# Minibinder substitutions against a putative bacterial glyoxal reductase

An arginine stands out at this site on the target, a putative glyoxal reductase from bacteria. Set in a loop, it offers a partner a positive charge, a long aliphatic stem and a backbone open to hydrogen bonding. The surrounding surface is also mostly loops, and the binder is a helical miniprotein of 89 residues.

Target sequence: MESMSTITSPGDTHRLNNGLPMPGIGYGTYLSPDDEAGVRCILDALEAGYRLIDTASLYGNEDTVGRAVRESALPREEIFITSKIWNTDQGYDSTLRAFDASMQLLQMDYLDLYLIHWPVPAGHADDYRQLNRETWKAMEQLYRDGRIKAIGVSNFLSHHLEALMDRAEVMPMVNQLEINPRYHQTATAAFCRENGILVESWGPLARGGALEEPILRRIADRHNKSVAQICIRWVLQRGIVPLPKSAHKNRIRANLDVFDFSLDGEDMALIETMDAPGNYSIHPDYLSEE

Starting binder sequence: SKKERKIELTKEILDAVELIKDDPDEEAIKEAKEELLKVEAIGLGDKNVIEFVRIFEDVKESDDPEEKKSYINELQEEAEKYLEKVKAQ

A model of the two together, with the target as the first chain:
């Protein structure tokens, strides 16, 4: 698979469909502590070379992210910050309030990327399309006002995206999806690519499950790399932005050591055999199902 | 009901604790992790569930057996407290 842009270092960027540069790899903060240890982890990631930090209002650590950015030696404009609106805050007015709350915690003048966290909130199977539309209208206003530099979605499959895009004045620029060697999301990623939407991958290591896969261990051995590095490189070679997370300084650095090798056609073909439609951990149509 | 779901989810957390409570070897932790992922998916957005998952990450990442036991005890105590709180509501 040819990359549309070449990411050869942590600082290299893709161009979003509005022209904004976005780093090709990011640091995920889900489950990161909301304390001094969490600040240290984010500072370690920035020191290692990450320039994209991914958070969300749900994570409860936006103040920790903001503090780490202010304590870092980097100018604010060199760090790309993503946050997300949580399901219970969807709606026009509630999105505006939730955004302001996030910005107060971050203590920033602008956000680089703001995402709708999930398409179908619990209990909204029958009306999520209208709820998404109202949420998106608020995000479009914040984008036009310059409060947000890019707007996008997360966990939207093709039918969620089609419904949103039908009435959108600003097309979504990013879709963050569960993607790992066991769960490829080939159709959704292709739909995003065809519509100029950049894909990010959450859970690129299958939340740790990939570490035990014999196929990945064999590939890792052949390249003298860790399985984690194989997973991250695989995502990069698909033109997708991986968002690995770790609280361990050595692993934070190791997860960036993925630019000195390539997976060949045989490697990619082996990983292709690992995909299965049931390998998701959370399906976006079935949140809070009985 | 939402109350019944919270009770069920919290009981599943406690079941996962039982897998690792006495001997948190690699296989027991793997099995407990699989149960925690299911609970997380069902209870997405519940701050208590997120905290339980966070404590479990400390169990997985600890190399010291005494620290690991301490985190397991913390997880059990927090889940038991939450279960009683939900039942009382």
């Amino acid at each position: 698979m040819e990359s549309m842009s070449t990411i050869t270092s942590p600082g290299d960027t893709h161009r979003l469909n509005n022209g904004l540069p976005m780093p090709g790899i990011g640091y995920g903060t889900y489950l990161s502590p909301d304390d001094e240890a969490g600040v240290r982890c984010i500072l370690d990631a920035l020191e290692a070379g990450y320039r994209l930090i991914d958070t969300a209002s749900l994570y409860g650590n936006e103040d920790t992210v903001g503090r780490a950015v202010r304590e870092s030696a980097l100018p604010r404009e060199e760090i790309f910050i993503t946050s997300k609106i949580w399901n219970t805050d969807q709606g026009y007015d509630s999105t505006l309030r939730a955004f302001d709350a996030s910005m107060q915690l971050l203590q920033m003048d602008y956000l680089d990327l703001y995402l709708i966290h999930w398409p179908v909130p619990a209990g909204h199977a029958d009306d999520y399309r209208q709820l998404n539309r109202e949420t998106w209208k608020a995000m479009e206003q914040l984008y036009r006002d310059g409060r947000i530099k890019a707007i996008g979605v997360s966990n939207f499959l093709s039918h969620h995206l089609e419904a949103l895009m039908d009435r959108a004045e600003v097309m979504p620029m990013v879709n963050q999806l569960e993607i790992n060697p066991r769960y490829h999301q080939t159709a959704t990623a292709a739909f995003c690519r065809e519509n100029g939407i950049l894909v990010e991958s959450w859970g690129p290591l299958a939340r740790g499950g990939a570490l035990e896969e014999p196929i990945l261990r064999r590939i890792a051995d052949r390249h003298n790399k860790s399985v984690a590095q194989i997973c991250i490189r695989w995502v990069l070679q698909r033109g997708i932005v991986p968002l690995p997370k770790s609280a361990h300084k050595n692993r934070i650095r190791a997860n960036l050591d993925v630019f000195d090798f390539s997976l060949d056609g045989e490697d990619m073909a082996l990983i292709e055999t690992m995909d299965a439609p049931g390998n998701y951990s959370i399906h976006p149509d079935y949140l809070s199902e009985e | 009901s939402k109350k019944e779901r919270k009770i069920e989810l919290t009981k599943e957390i406690l079941d996962a604790v039982e897998l690792i409570k006495d001997d948190p070897d690699e296989e027991a932790i793997k099995e407990a992790k699989e149960e925690l992922l299911k609970v997380e998916a069902i209870g997405l957005g519940d701050k208590n569930v997120i905290e339980f998952v966070r404590i479990f990450e400390d169990v997985k990442e600890s190399d010291d057996p005494e620290e690991k036991k301490s985190y397991i005890n913390e997880l059990q105590e927090e889940a038991e407290k939450y279960l009683e709180k939900v039942k009382a509501q």

All structures and binding outcomes here are computed predictions, and none is measured in an experiment.

The arginine is the target's Arg207. In the starting model, Lys33, Leu37 and Glu40 of binder helix 2 meet it, while Leu44 in the following loop rests against the target's Trp86, Trp118, Ile282 and Leu287. Binder helix 3 runs past the target's Leu58, Leu31 and His248. Each mutant is made from the working design, meaning the best design so far, and is compared with it.

## 1. Glycine 45 to leucine

Gly45, in the binder loop between helices 2 and 3, grazes the target's Leu58 and Trp86. Changing it to leucine leaves a far weaker predicted binder, and the starting design stays.

The mutant has no reliable modelled placement. The loop may lack room for a side chain, or may need a backbone shape that glycine adopts easily.

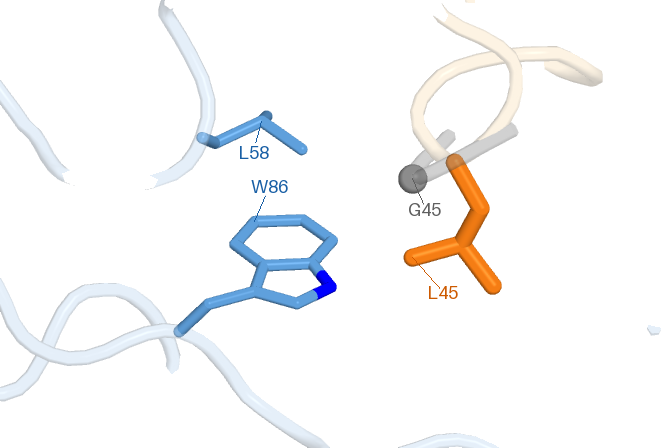
Binder glycine 45 to leucine, with the old residue in gray, the new side chain in orange and target Leu58 and Trp86 in blue. These views use one predicted model apiece and draw its polar contacts as dashes; a bond that most other predictions lack is treated as absent in the text.

## 2. Lysine 33 to asparagine and glutamate 40 to tryptophan

On binder helix 2, Lys33 hydrogen bonds to the backbone of target Arg207. Binder Glu40 forms a salt bridge with that arginine, and both leans on and hydrogen bonds to target Tyr30. Judged against the working design, asparagine and tryptophan at these positions confer greatly diminished predicted binding, and neither is kept.

No dependable complex emerges. Trading a paired carboxylate for a bulky neutral ring is a plausible cause, but the two substitutions cannot be separated.

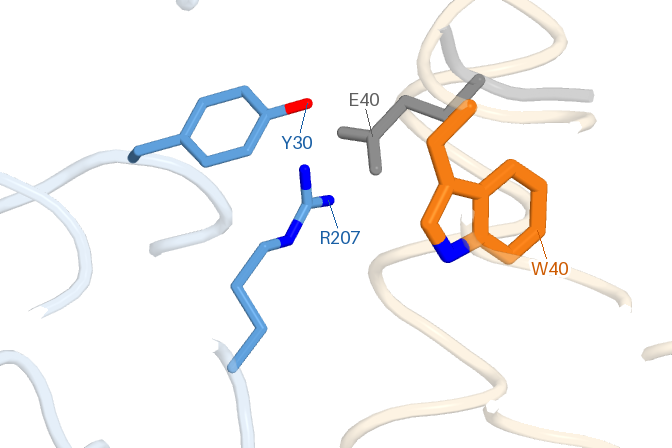
Binder glutamate 40 to tryptophan, with target Tyr30 and Arg207.

## 3. Lysine 33 to arginine

Binder Lys33, which reaches the backbone of target Arg207, now changes alone. With arginine there, the modelled hold on the target tightens, and this mutant becomes the working design.

Binder Arg33 keeps the hydrogen bond, although its positive charge lies close to that of Arg207. Its longer reach and additional donors may improve the bond's geometry, but the contacts do not clearly explain the gain.

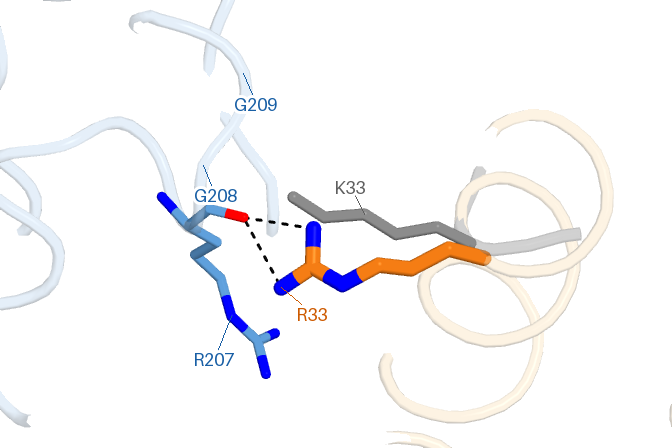
Binder lysine 33 to arginine, beside target Arg207, Gly208 and Gly209.

## 4. Alanine 41 to lysine and isoleucine 50 to leucine

Ala41 on binder helix 2 brushes the target's Ser281, Ile282 and Ser288, and Ile50 on helix 3 sits against target Leu58. The mutant with lysine and leucine in their places is predicted to be a large regression from the working design and is dropped.

Its position on the target is uncertain. Lysine may crowd a space suited to alanine, or leucine's different branching may spoil the fit at Leu58. Neither is tested alone.

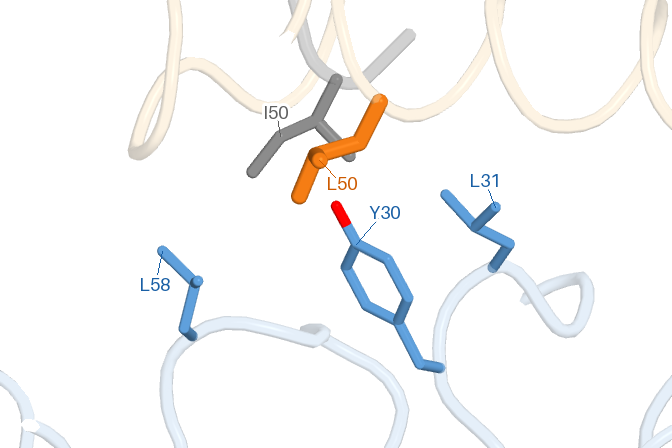
Binder isoleucine 50 to leucine, with target Tyr30, Leu31 and Leu58.

## 5. Glutamate 57 to aspartate

In the working design, Glu57 on binder helix 3 makes only light contact with target Leu31. Shortening it to aspartate reduces predicted target engagement, so glutamate stays.

Binder Asp57 lies against Leu31 and forms a salt bridge with target Lys245. Elsewhere, binder Leu37 settles against target Arg207, and binder Glu61 gains a backbone hydrogen bond to target Arg251. Binder Arg33 also approaches the like charge of target Arg182, which may offset these gains. Added contacts alone do not ensure a better prediction.

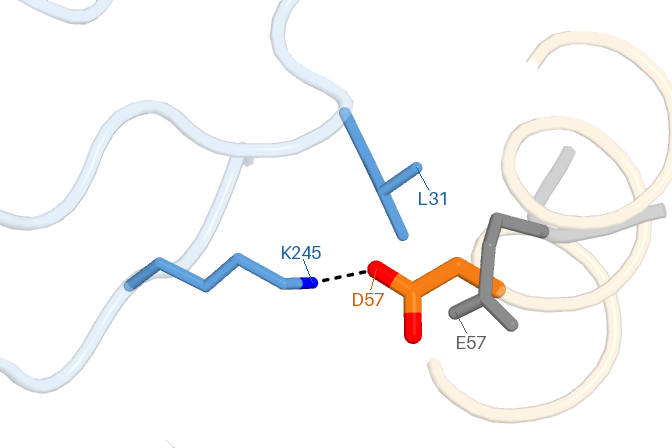
Binder glutamate 57 to aspartate, near target Leu31 and Lys245.

## 6. Lysine 2 to arginine

Lys2 on binder helix 1 lies against Glu290, the target's last residue. Substituting arginine leaves a weaker binder in the prediction and is not carried forward.

Binder Arg2 makes no lasting target contact, and the binder shifts on the site. Since the charge is unchanged, side-chain shape may be responsible.

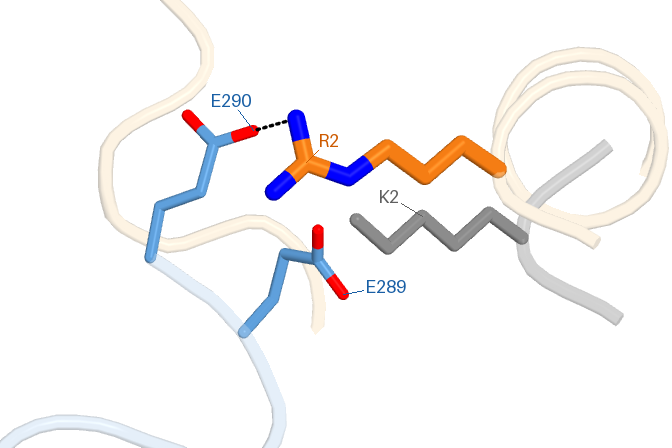
Binder lysine 2 to arginine, with target Glu289 and Glu290.

## 7. Glutamate 57 to phenylalanine and aspartate 58 to methionine

On binder helix 3, Glu57 skims target Leu31, and Asp58 has no regular partner. Against the working design, phenylalanine and methionine at these positions confer improved predicted binding, and both are carried forward.

Binder Phe57 nestles against the target's Leu31, Lys245 and Ser246, while binder Met58 covers target Pro33 and Ala247. Binder Glu61 gains hydrogen bonds to target Ser246 and the Ala247 backbone. At target Arg207, binder Leu37 gains contact as binder Arg33 loses its hydrogen bond. Burying more nonpolar surface probably helps, though the credit belongs to the pair.

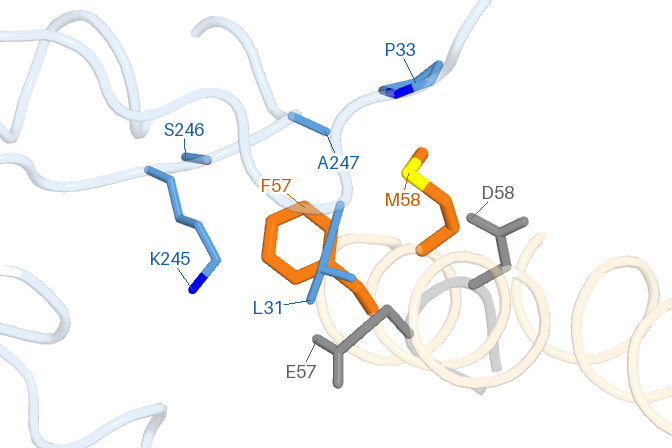
Binder glutamate 57 to phenylalanine and aspartate 58 to methionine, with target Leu31, Pro33, Lys245, Ser246 and Ala247.

## 8. Glycine 45 to methionine

The binder's loop residue Gly45 lies just within reach of target Leu58 and Trp86. With methionine in its place, the predicted hold loosens sharply, and glycine is retained.

Binder Met45 does rest on Trp86. Because both leucine and the more flexible methionine fare so poorly, limited room or loop geometry probably outweighs any added hydrophobic contact.

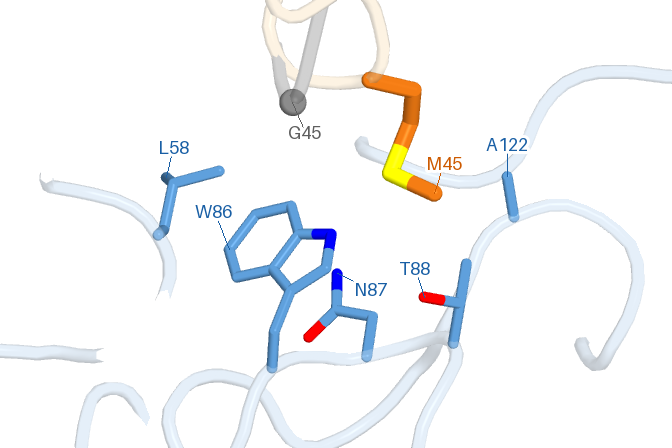
Binder glycine 45 to methionine, with target Leu58, Trp86, Asn87, Thr88 and Ala122.

## 9. Lysine 60 to serine

Lys60 on binder helix 3 has a glancing contact with target Arg207. The serine mutant shows essentially no change in computed binding from the working design, which keeps its lysine.

Binder Ser60 has no stable target contact, and binder Glu26 comes near the like charge of target Glu212. The lysine appears to contribute little.

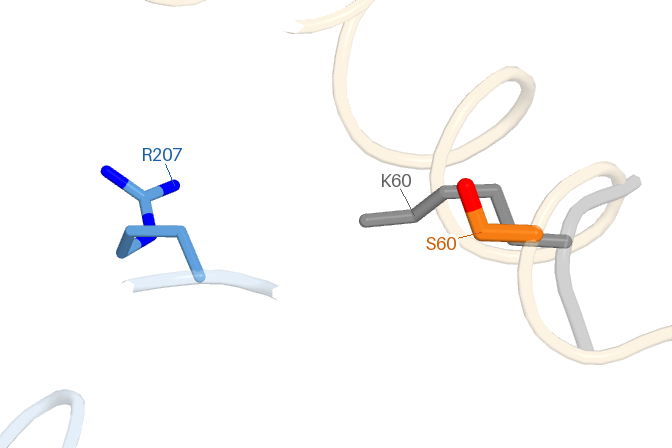
Binder lysine 60 to serine, with target Arg207.

## 10. Glutamate 40 to aspartate

Binder Glu40 links the target's Tyr30 and Arg207, and aspartate offers the same charge on a chain one carbon shorter. Predicted engagement is greatly reduced relative to the working design, so the substitution is dropped.

The mutant cannot be placed with confidence. Charge alone seems insufficient, and the carboxylate probably needs glutamate's reach to meet its partners.

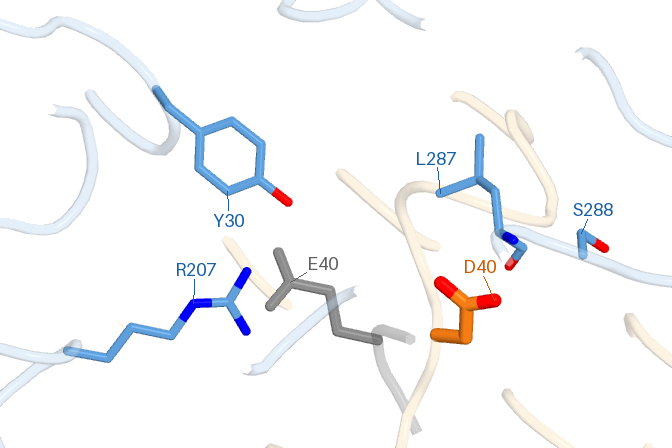
Binder glutamate 40 to aspartate, with target Tyr30, Arg207, Leu287 and Ser288.

## 11. Leucine 44 to threonine

Leu44 projects from the binder loop into the hydrophobic cluster of target Trp86, Trp118, Ile282 and Leu287. Threonine here is expected to leave a much weaker binder, and leucine stays.

Binder Thr44 retains contact only with Leu287. Shorter and partly polar, it likely leaves the space beside the tryptophans unfilled.

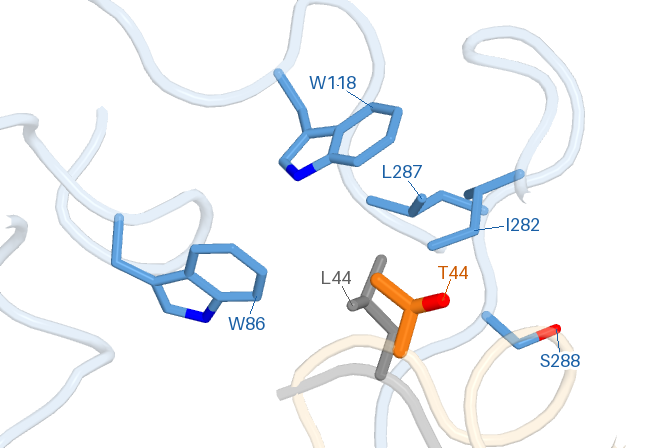
Binder leucine 44 to threonine, with target Trp86, Trp118, Ile282, Leu287 and Ser288.

## 12. Lysine 47 to serine

Lys47, early in binder helix 3, only brushes target Ser57 and Leu58. Compared with the working design, serine confers far poorer predicted binding and is not kept.

Binder Ser47 has no persistent target contact. So small a loss does not explain so large an effect, although the lysine might help position the neighbouring loop.

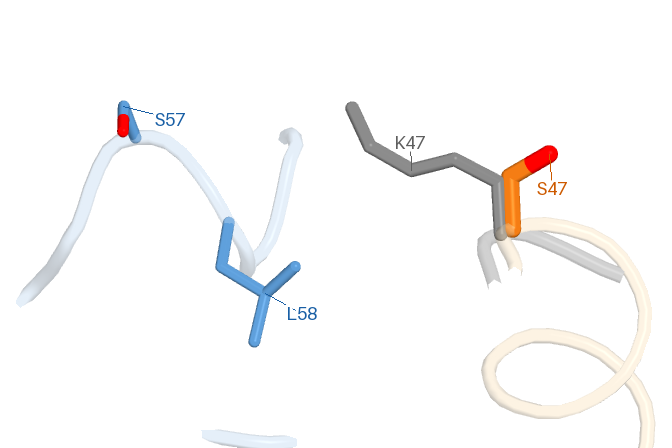
Binder lysine 47 to serine, with target Ser57 and Leu58.

## 13. Glutamate 40 to methionine and arginine 54 to phenylalanine

Binder Glu40 pairs with target Tyr30 and Arg207, while Arg54 on binder helix 3 lies along target Leu31. With methionine and phenylalanine replacing them, the modelled hold loosens greatly, and the working design stands.

No trustworthy bound arrangement results. Methionine has length but no carboxylate, so the lost polar bonds are a likely cause. A cost from phenylalanine cannot be excluded.

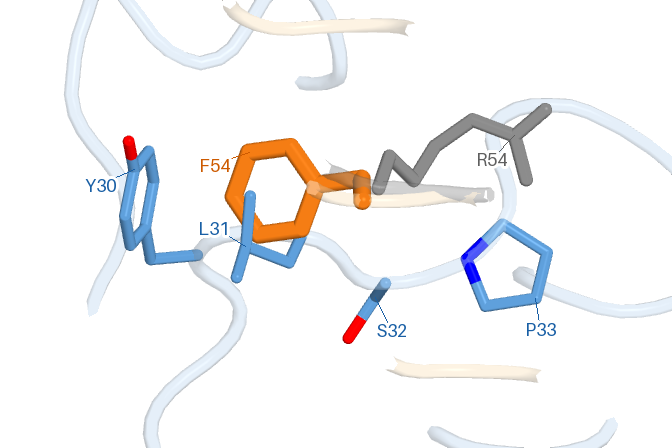
Binder arginine 54 to phenylalanine, with the mutant laid onto the earlier design's pose beside target Tyr30, Leu31, Ser32 and Pro33.

## 14. Valine 53 to methionine

Val53 on binder helix 3 sits against target Leu31. The methionine mutant is a predicted improvement on the working design and replaces it.

Binder Met53 meets the same leucine, so no new partner explains the gain. Its flexible chain may fit more closely, and methionine generally suits a helix better than valine does.

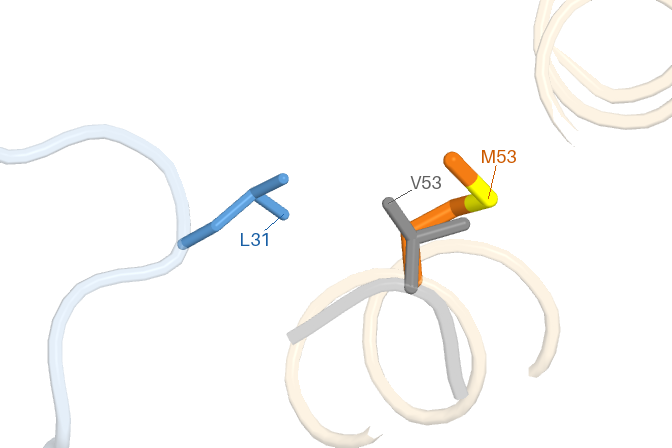
Binder valine 53 to methionine, beside target Leu31.

## 15. Glutamate 40 to aspartate with Met53 present

Binder Glu40, still bonded to target Tyr30 and Arg207, is shortened to aspartate in the updated working design. The effect on predicted engagement is a steep reduction, and glutamate stays.

Binder Asp40 lies against target Ile282, with both the hydrogen bond and the salt bridge gone. Binder Phe57 gains contact with target Ala247, and binder Asp63 hydrogen bonds to target His248, but these apparently cannot compensate. This supports the inference that position 40 needs reach as well as charge.

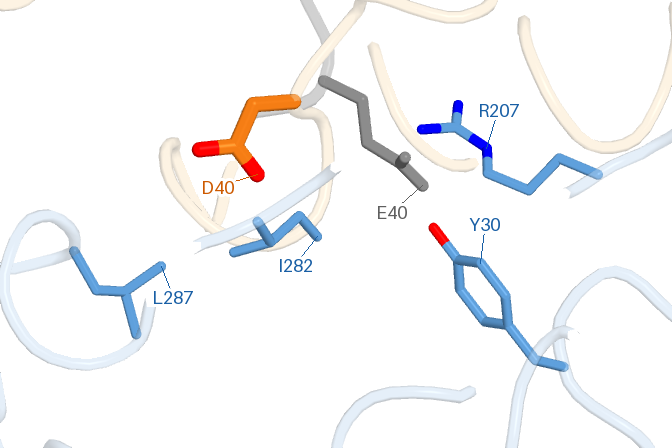
Binder glutamate 40 to aspartate, with target Tyr30, Arg207, Ile282 and Leu287.

## The resulting design and what the target wants

The best design is mutant 14, which is predicted to bind far better than the start and has a confidently modelled interface. It carries lysine 33 to arginine, valine 53 to methionine, glutamate 57 to phenylalanine and aspartate 58 to methionine.

Final binder sequence: SKKERKIELTKEILDAVELIKDDPDEEAIKEAREELLKVEAIGLGDKNVIEFMRIFFMVKESDDPEEKKSYINELQEEAEKYLEKVKAQ

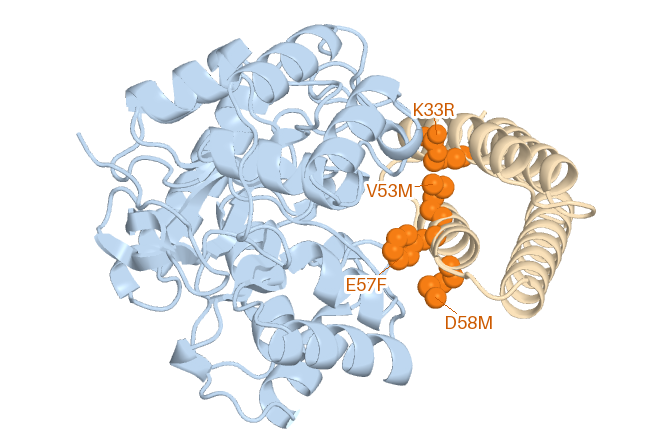
The whole final complex, with the target in pale blue, the binder in pale orange and the side chains that differ from the start as orange spheres.

The predictions favor a binder anchored by glutamate at position 40, long enough to reach target Tyr30 and Arg207, and by leucine at 44, filling the cluster around target Trp86 and Trp118. Along helix 3 they favor sizeable nonpolar side chains: Met53 against target Leu31, and the Phe57 and Met58 pair across target Leu31, Pro33 and Lys245 to Ala247. Arginine is preferred to lysine at binder position 33 when first introduced, though its hydrogen bond does not persist.

Polar contacts complete the modelled interface, although no mutant tests these positions. Binder Arg5 bonds to the backbone of target Glu290, binder Lys30 pairs with target Glu212, and binder Glu61 and Asp63 pair with target Arg251.

In the binder, the predictions disfavor a shorter acid at 40 or 57, a small polar residue at 44, bulk in place of Gly45, serine in place of Lys47 and arginine in place of Lys2. Neutral residues at 40, asparagine at 33, lysine at 41, leucine at 50 and phenylalanine at 54 also call for caution, though each appears only in a double mutant.